# Side-chain edits in a minibinder against a *Phytophthora infestans* PX domain-containing protein

The target is a PX domain-containing protein from *Phytophthora infestans*.

Target sequence: MSTLQPLQHLTPVPLEPTLSSKAAAPISFLETIDRIEINHTIVRHDVVYYAVDVFLLHHTSRIPTHNTPTANASRPDYQVLHRFSQFADLRYQAWIYAQRKHEDGHICKYCSKYMHFILYSLSQPSMYVKLVTSVERRKKVLKKFCNAFVDMARSSKMEPHSREAMCDSCQAIPHLVESFLRG

Starting binder sequence: MSKRVKILLQQIKEAKEKVKEESGDELLLKFLDILKKEVYENPDNKKIIDILYLEVDNIMHLYGMF

A model of the two together, with the target as the first chain:
Amino acid sequence: MSTLQPLQHLTPVPLEPTLSSKAAAPISFLETIDRIEINHTIVRHDVVYYAVDVFLLHHTSRIPTHNTPTANASRPDYQVLHRFSQFADLRYQAWIYAQRKHEDGHICKYCSKYMHFILYSLSQPSMYVKLVTSVERRKKVLKKFCNAFVDMARSSKMEPHSREAMCDSCQAIPHLVESFLRG
Amino acid sequence: MSKRVKILLQQIKEAKEKVKEESGDELLLKFLDILKKEVYENPDNKKIIDILYLEVDNIMHLYGMF
Repeated sequence: MSTLQPLQHLTPVPLEPTLSSKAAAPISFLETIDRIEINHTIVRHDVVYYAVDVFLLHHTSRIPTHNTPTANASRPDYQVLHRFSQFADLRYQAWIYAQRKHEDGHICKYCSKYMHFILYSLSQPSMYVKLVTSVERRKKVLKKFCNAFVDMARSSKMEPHSREAMCDSCQAIPHLVESFLRG
Repeated sequence: MSKRVKILLQQIKEAKEKVKEESGDELLLKFLDILKKEVYENPDNKKIIDILYLEVDNIMHLYGMF
């Protein structure tokens, strides 16, 4: 068996990192989100599901009198149902990607933000929170958690050097958050 | 009894000592005992052991916020 050698003139430079371009689509989706609300639960087969209400930013130019972004957004644009363990899994997967060693031993600002939240915030789907809080308290915890995760996932595009703020490992995190919010 | 499991059990012990020193929070101490039990019941389950590491780390950091 023989393998073809790569072309001698492989392009010496892709002008943009491929991993950065892989995160662009989910970040663009997350930038369309105005806010997340969790106001209701549904019980199915004795399991509590939290209704994750997603409110998107709307750019209507048809009627200028409705230029306030959320004035008529009392209903979510869509809803995704998740049980507590699915929120916990999102936290766990983000933790896995954000804790990996970075090139040159640096922790990028993006990962540092996630690690700080995961380690220091009370508003998380931890085993402790599930054990000691009521469903009503958990709705508030999970709402804060989801909004913080969305804000952190898309934050790299808010800086002039967003690609420098994300390592290869953490570019998976916007995909995790998008997947969770689309169901 | 892997090295990872031994380290985790030691971290749980250290977390309990810190909780006793800081507040003596009985509910949190019982929770740490639950985590210890989960280690003994799932010593070869990598995902469960990872989650238990995260839970212990989270508690250690939260207690530094009190």

All structures and outcomes here are computed predictions, and none has been confirmed by experiment.

## The binder's second and third helices

Round 1 applies L27K+I51Q+N58Q to the starting binder, and the score is essentially unchanged. On helix 2, L27 rests against target V132, whereas K27 only grazes target Y128. On helix 3, Q51 preserves the packing on target Y92. The longer Q58 still hydrogen-bonds to target R91, but trades backbone bonds with target I118 and L119 for one with S121. The starting design is retained.

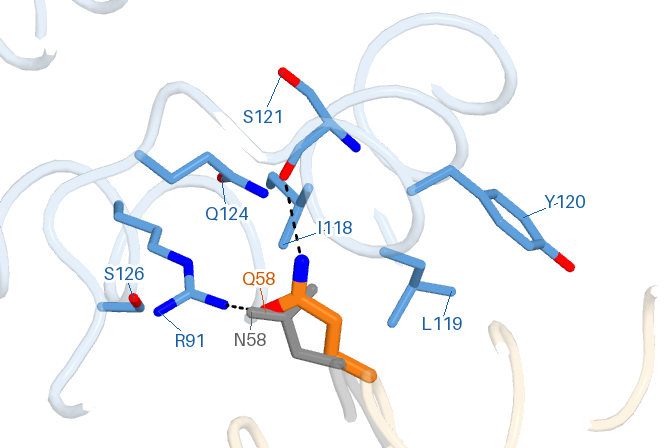
N58Q beside target R91, I118, L119, Y120 and S121, with the old side chain gray, the new one orange and target residues blue. These views use one predicted model apiece and draw its polar contacts as dashes; the text counts only contacts that most of the models share.

Round 2, I34E+I51Q+H61K, is far inferior by the score. The model cannot place this binder reliably, so its new contacts are unknown. Before the edits, I34 brushes target L131, I51 lies against target Y92, and H61 covers target L119 and Y120. Any of these changes could be responsible.

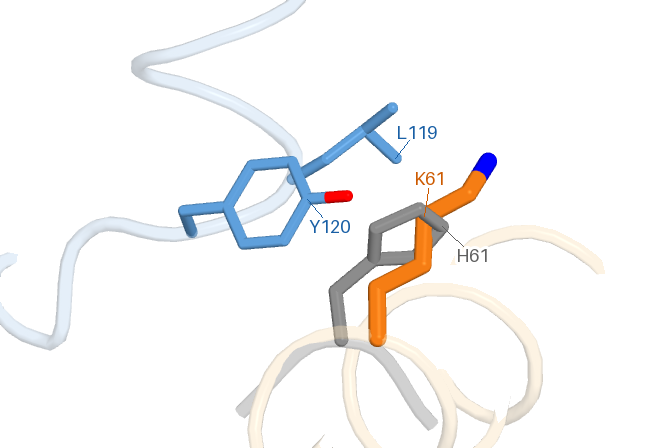
H61K with target L119 and Y120.

In round 3, I51Q+H61K is computed to be strongly unfavorable, again without a dependable pose. The loss therefore does not require I34E. Since I51Q appears in the neutral first round, suspicion falls on H61K, whose flexible, charged chain may suit target L119 and Y120 less than a flat ring does.

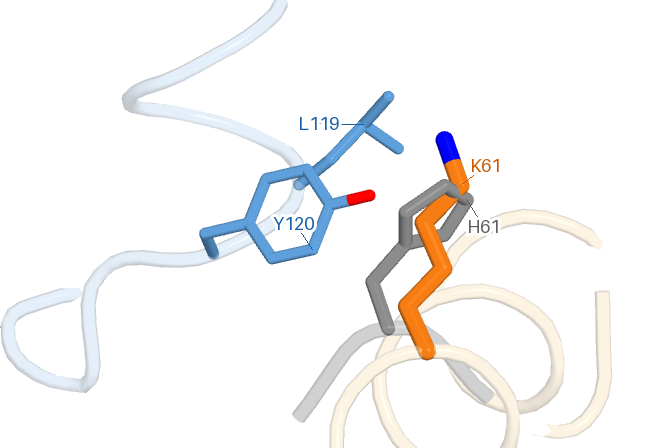
Target L119 and Y120 around the H61K edit.

Round 4 tests F31V+H61K, which is less likely to bind, by the model. The smaller V31 keeps target Y128 and L131 but no longer reaches M127, and binder D50 loses its hydrogen bond to target Y92. K61 still lies on target L119 and Y120, so the contacts reveal no specific fault in the lysine. The starting design remains the reference.

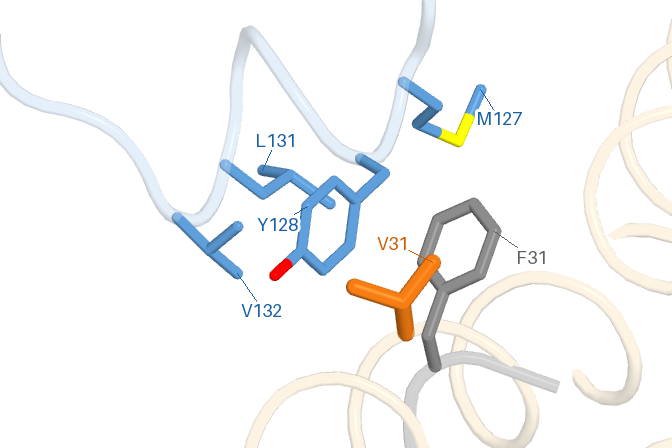
F31V near target M127, Y128, L131 and V132.

Round 5 combines F31V+I51Q+N58Q and is superior by the score. Of the target residues touched by F31, V31 retains only Y128. Q51 packs on target Y92 and adds a hydrogen bond to target D89, which isoleucine's side chain cannot form. Q58 again links target R91 with the S121 backbone. The same glutamines give no net gain alongside L27K in round 1, so their value may depend on context. All three edits are carried forward.

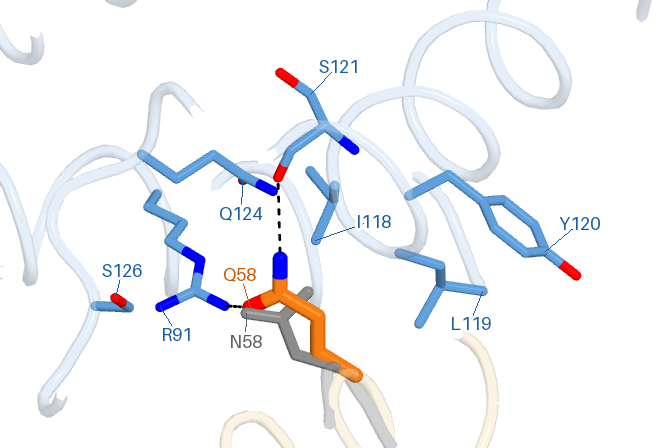
N58Q among target R91, I118, L119, Y120, S121, Q124 and S126.

## The edges of the interface

With L27K+E38Q, round 6 is computed to be favorable against the best design so far. K27 rests on target V132 as leucine does, plausibly using the hydrocarbon portion of its chain. Q38 removes a negative charge and lightly touches target M127, where E38 has no stable contact. These small differences do not clearly explain the gain, and both edits are kept.

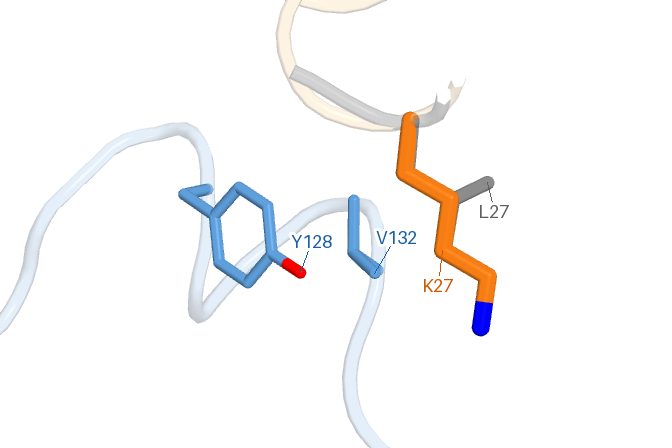
L27K beside target Y128 and V132.

Round 7 introduces I34E+K36Y+D50G, and the model rates it more likely to bind. E34 maintains isoleucine's contact with target L131, while position 36 has no persistent target contact as either residue. G50 gives up the hydrogen bond to target Y92, and binder K27 now also reaches target Y128. Removing an aspartate near the target's aromatic rings might lower the cost of shedding water, but no edit is isolated. This variant becomes the best design so far.

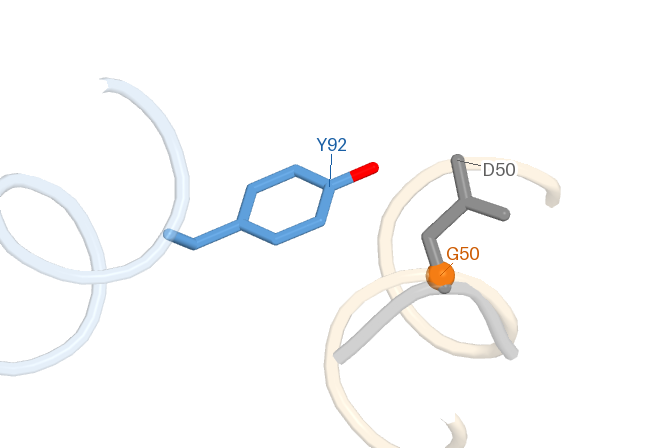
D50G next to target Y92.

## Around target R91

Round 8, K27Q+E55D+D57E, is inferior by the score and is set aside. Binder E55 forms a salt bridge with target R91, packs on S126 and M127, and hydrogen-bonds to the M127 backbone. D55 retains all of this except the M127 packing. Q27 loses target Y128, and position 57 remains marginal. The binder shifts and its Q58 releases target R91, perhaps because the shorter acid requires a different seating.

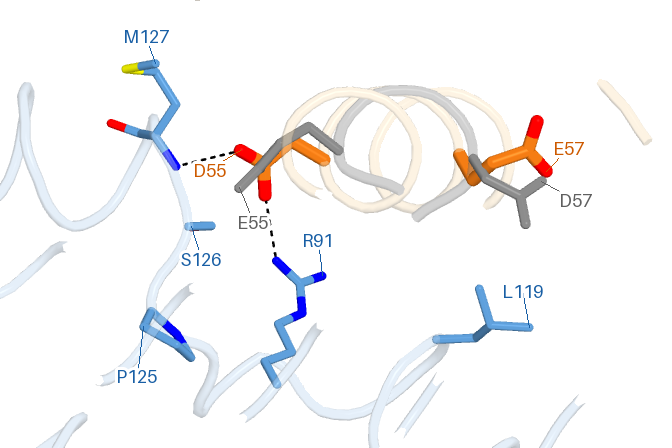
E55D and D57E with target R91, L119, P125, S126 and M127.

For round 9, Q38L+L52F+E55H, the computed effect is strongly unfavorable. No trustworthy pose emerges. Binder Q38 and L52 have only glancing contact with target M127 beforehand, whereas E55 is closely engaged. Histidine cannot supply its negative charge to target R91, a likely cost, although the bulkier F52 could also interfere.

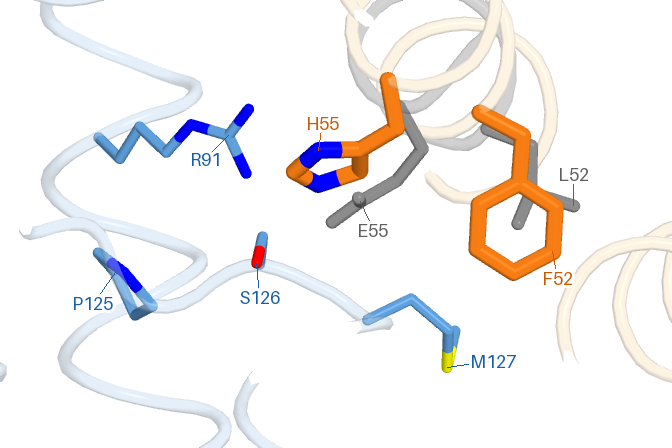
E55H and L52F near target R91, S126 and M127, with the variant laid onto the earlier design's pose.

Round 10 makes K27F+E55I+D57E and is much less likely to bind, by the model. Its placement is also uncertain. Isoleucine's side chain offers neither the salt bridge nor the hydrogen bond of binder E55. Although other edits accompany each substitution, the milder loss with aspartate suggests that charge matters most at position 55, with length secondary. Neither this variant nor the preceding one is kept.

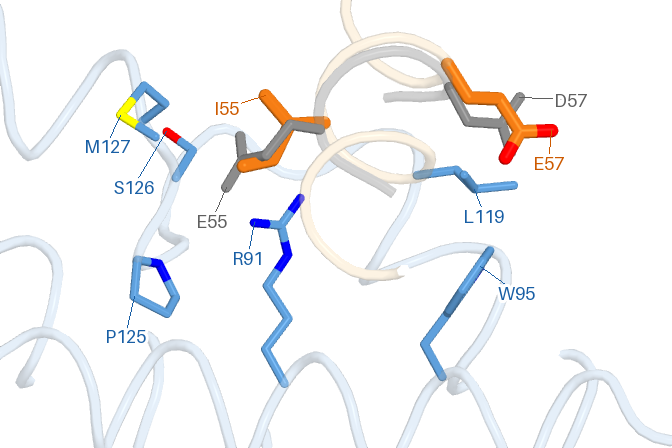
E55I and D57E near target R91, L119 and M127, with the variant superimposed on the earlier design's pose.

## The target surface at D89, Y92 and W95

In round 11, K27I+L54F+H61I proves far inferior by the score. I27 preserves lysine's contacts. F54 keeps leucine's packing on target R91, Y92 and W95 and extends to I118, but I61 scarcely reaches target L119 and Y120. The pose moves, and binder Q58 loses its hydrogen bonds to target R91 and S121. The larger ring may displace the helix, though the weakened packing at position 61 could contribute as well.

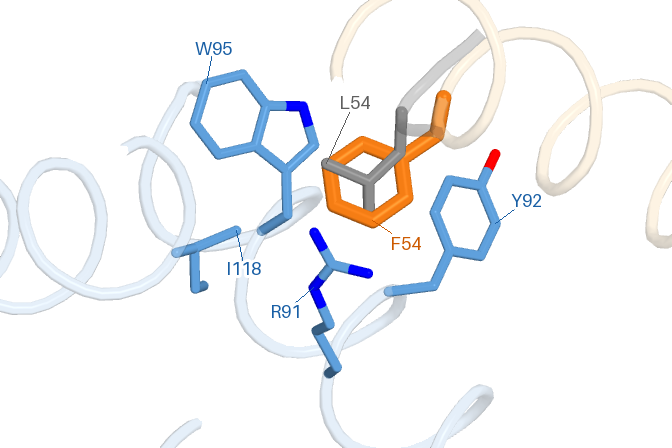
L54F against target R91, Y92, W95 and I118.

Round 12, K27I+K47E+D57N, is computed to be highly unfavorable. Binder K47 forms a salt bridge with target D89, and E47 replaces this with two negative charges close together. New packing on target Y92 and a hydrogen bond to target Q93 apparently do not compensate. I27 preserves its contacts and N57 stays peripheral, making charge reversal the most plausible cause.

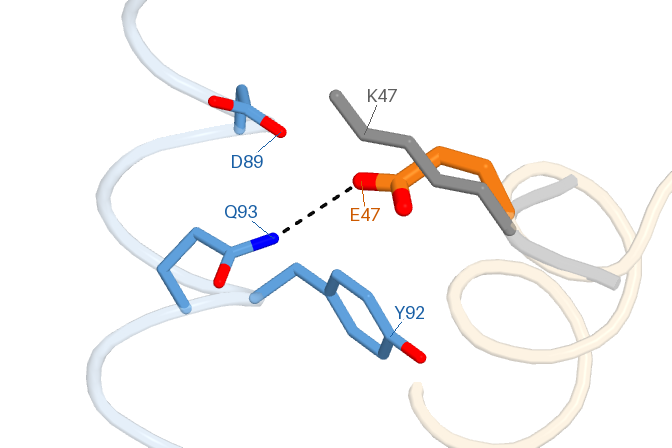
K47E beside target D89, Y92 and Q93.

The model finds round 13, K27M+K47S+L54W, far less likely to bind. It yields no reliable complex to inspect. Serine cannot make the salt bridge to target D89, and tryptophan is larger still than the phenylalanine tried at binder position 54. Either could be costly, and a role for M27 cannot be excluded. The round 7 design stays in place.

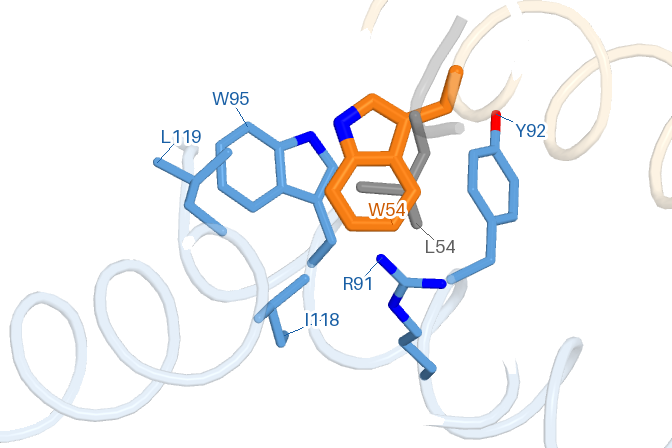
L54W with target R91, Y92, W95, I118 and L119.

## The target surface at L119 to L122

Round 14 pairs D57A+H61K and is inferior by the score, so it is not adopted. A57 loses aspartate's faint contact with target L119. K61 hydrogen-bonds to target Y120 but leaves L119, and in the shifted pose binder L62 parts from target Y120 and L122. The new bond seems a poor exchange for this packing, consistent with the earlier losses involving H61K.

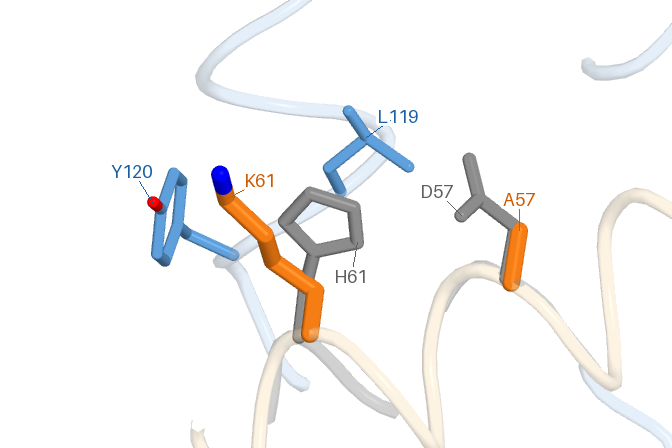
H61K and D57A near target L119 and Y120.

Round 15 applies V31K+K46W+Q58L, with an unfavorable computed result. The binder adopts a different pose, in which K31 lacks valine's contacts with target M127 and Y128, and W46 just brushes target Y120. L58 cannot reproduce glutamine's hydrogen bonds to target R91 and S121, and lies on target Y92 and W95 instead. Losing both nonpolar packing and polar anchoring may explain the rearrangement.

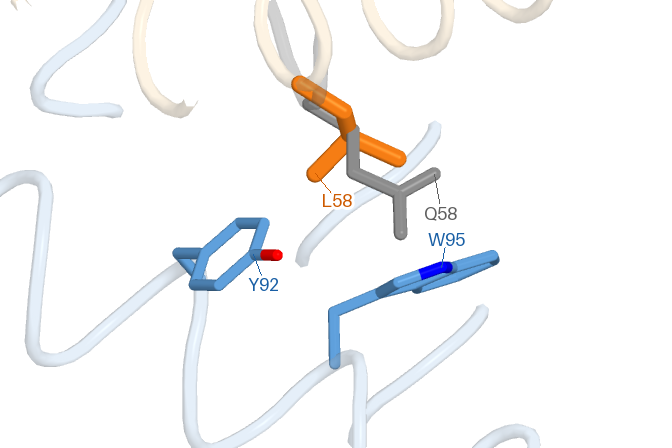
Q58L with target Y92 and W95, the old binder laid onto the new pose.

## What the target asks of a binder

The best design overall comes from round 7 and carries L27K+F31V+I34E+K36Y+E38Q+D50G+I51Q+N58Q. It is far superior to the start by the score, and its interface is predicted with confidence.

Final binder sequence: MSKRVKILLQQIKEAKEKVKEESGDEKLLKVLDELYKQVYENPDNKKIIGQLYLEVDQIMHLYGMF

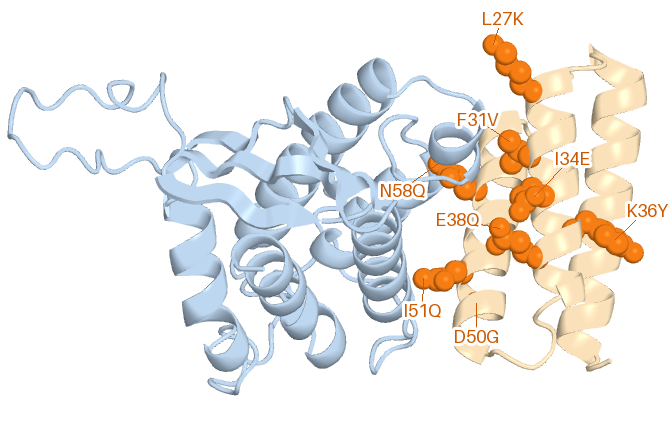
The final complex, with the target pale blue, the binder pale orange and side chains that differ from the start as orange spheres.

Because edits always arrive in groups, preferences at individual positions remain inferences. On binder helix 3, the predictions favor a positive K47 opposite target D89, a negative E55 opposite target R91, and a hydrogen-bonding Q58 between target R91 and the S121 backbone. Between these anchors, they favor a moderately sized L54 against target Y92 and W95, with Q51 also on Y92. Binder H61 and L62 supply ring and aliphatic packing on target L119, Y120 and L122.

On helix 2, binder V31 and L35 provide nonpolar contact with the target's M127 and Y128 patch. Long charged residues are accommodated nearby, with binder K27 on target Y128 and V132 and binder E34 on target L131.

The predictions disfavor removing or reversing the charge at binder position 47, shortening or neutralizing E55, placing a large aromatic at 54, and replacing H61 with lysine or isoleucine. They also weigh against combining lysine at 31 with leucine at 58. Throughout, they favor preserving the polar anchors over adding contacts at their expense.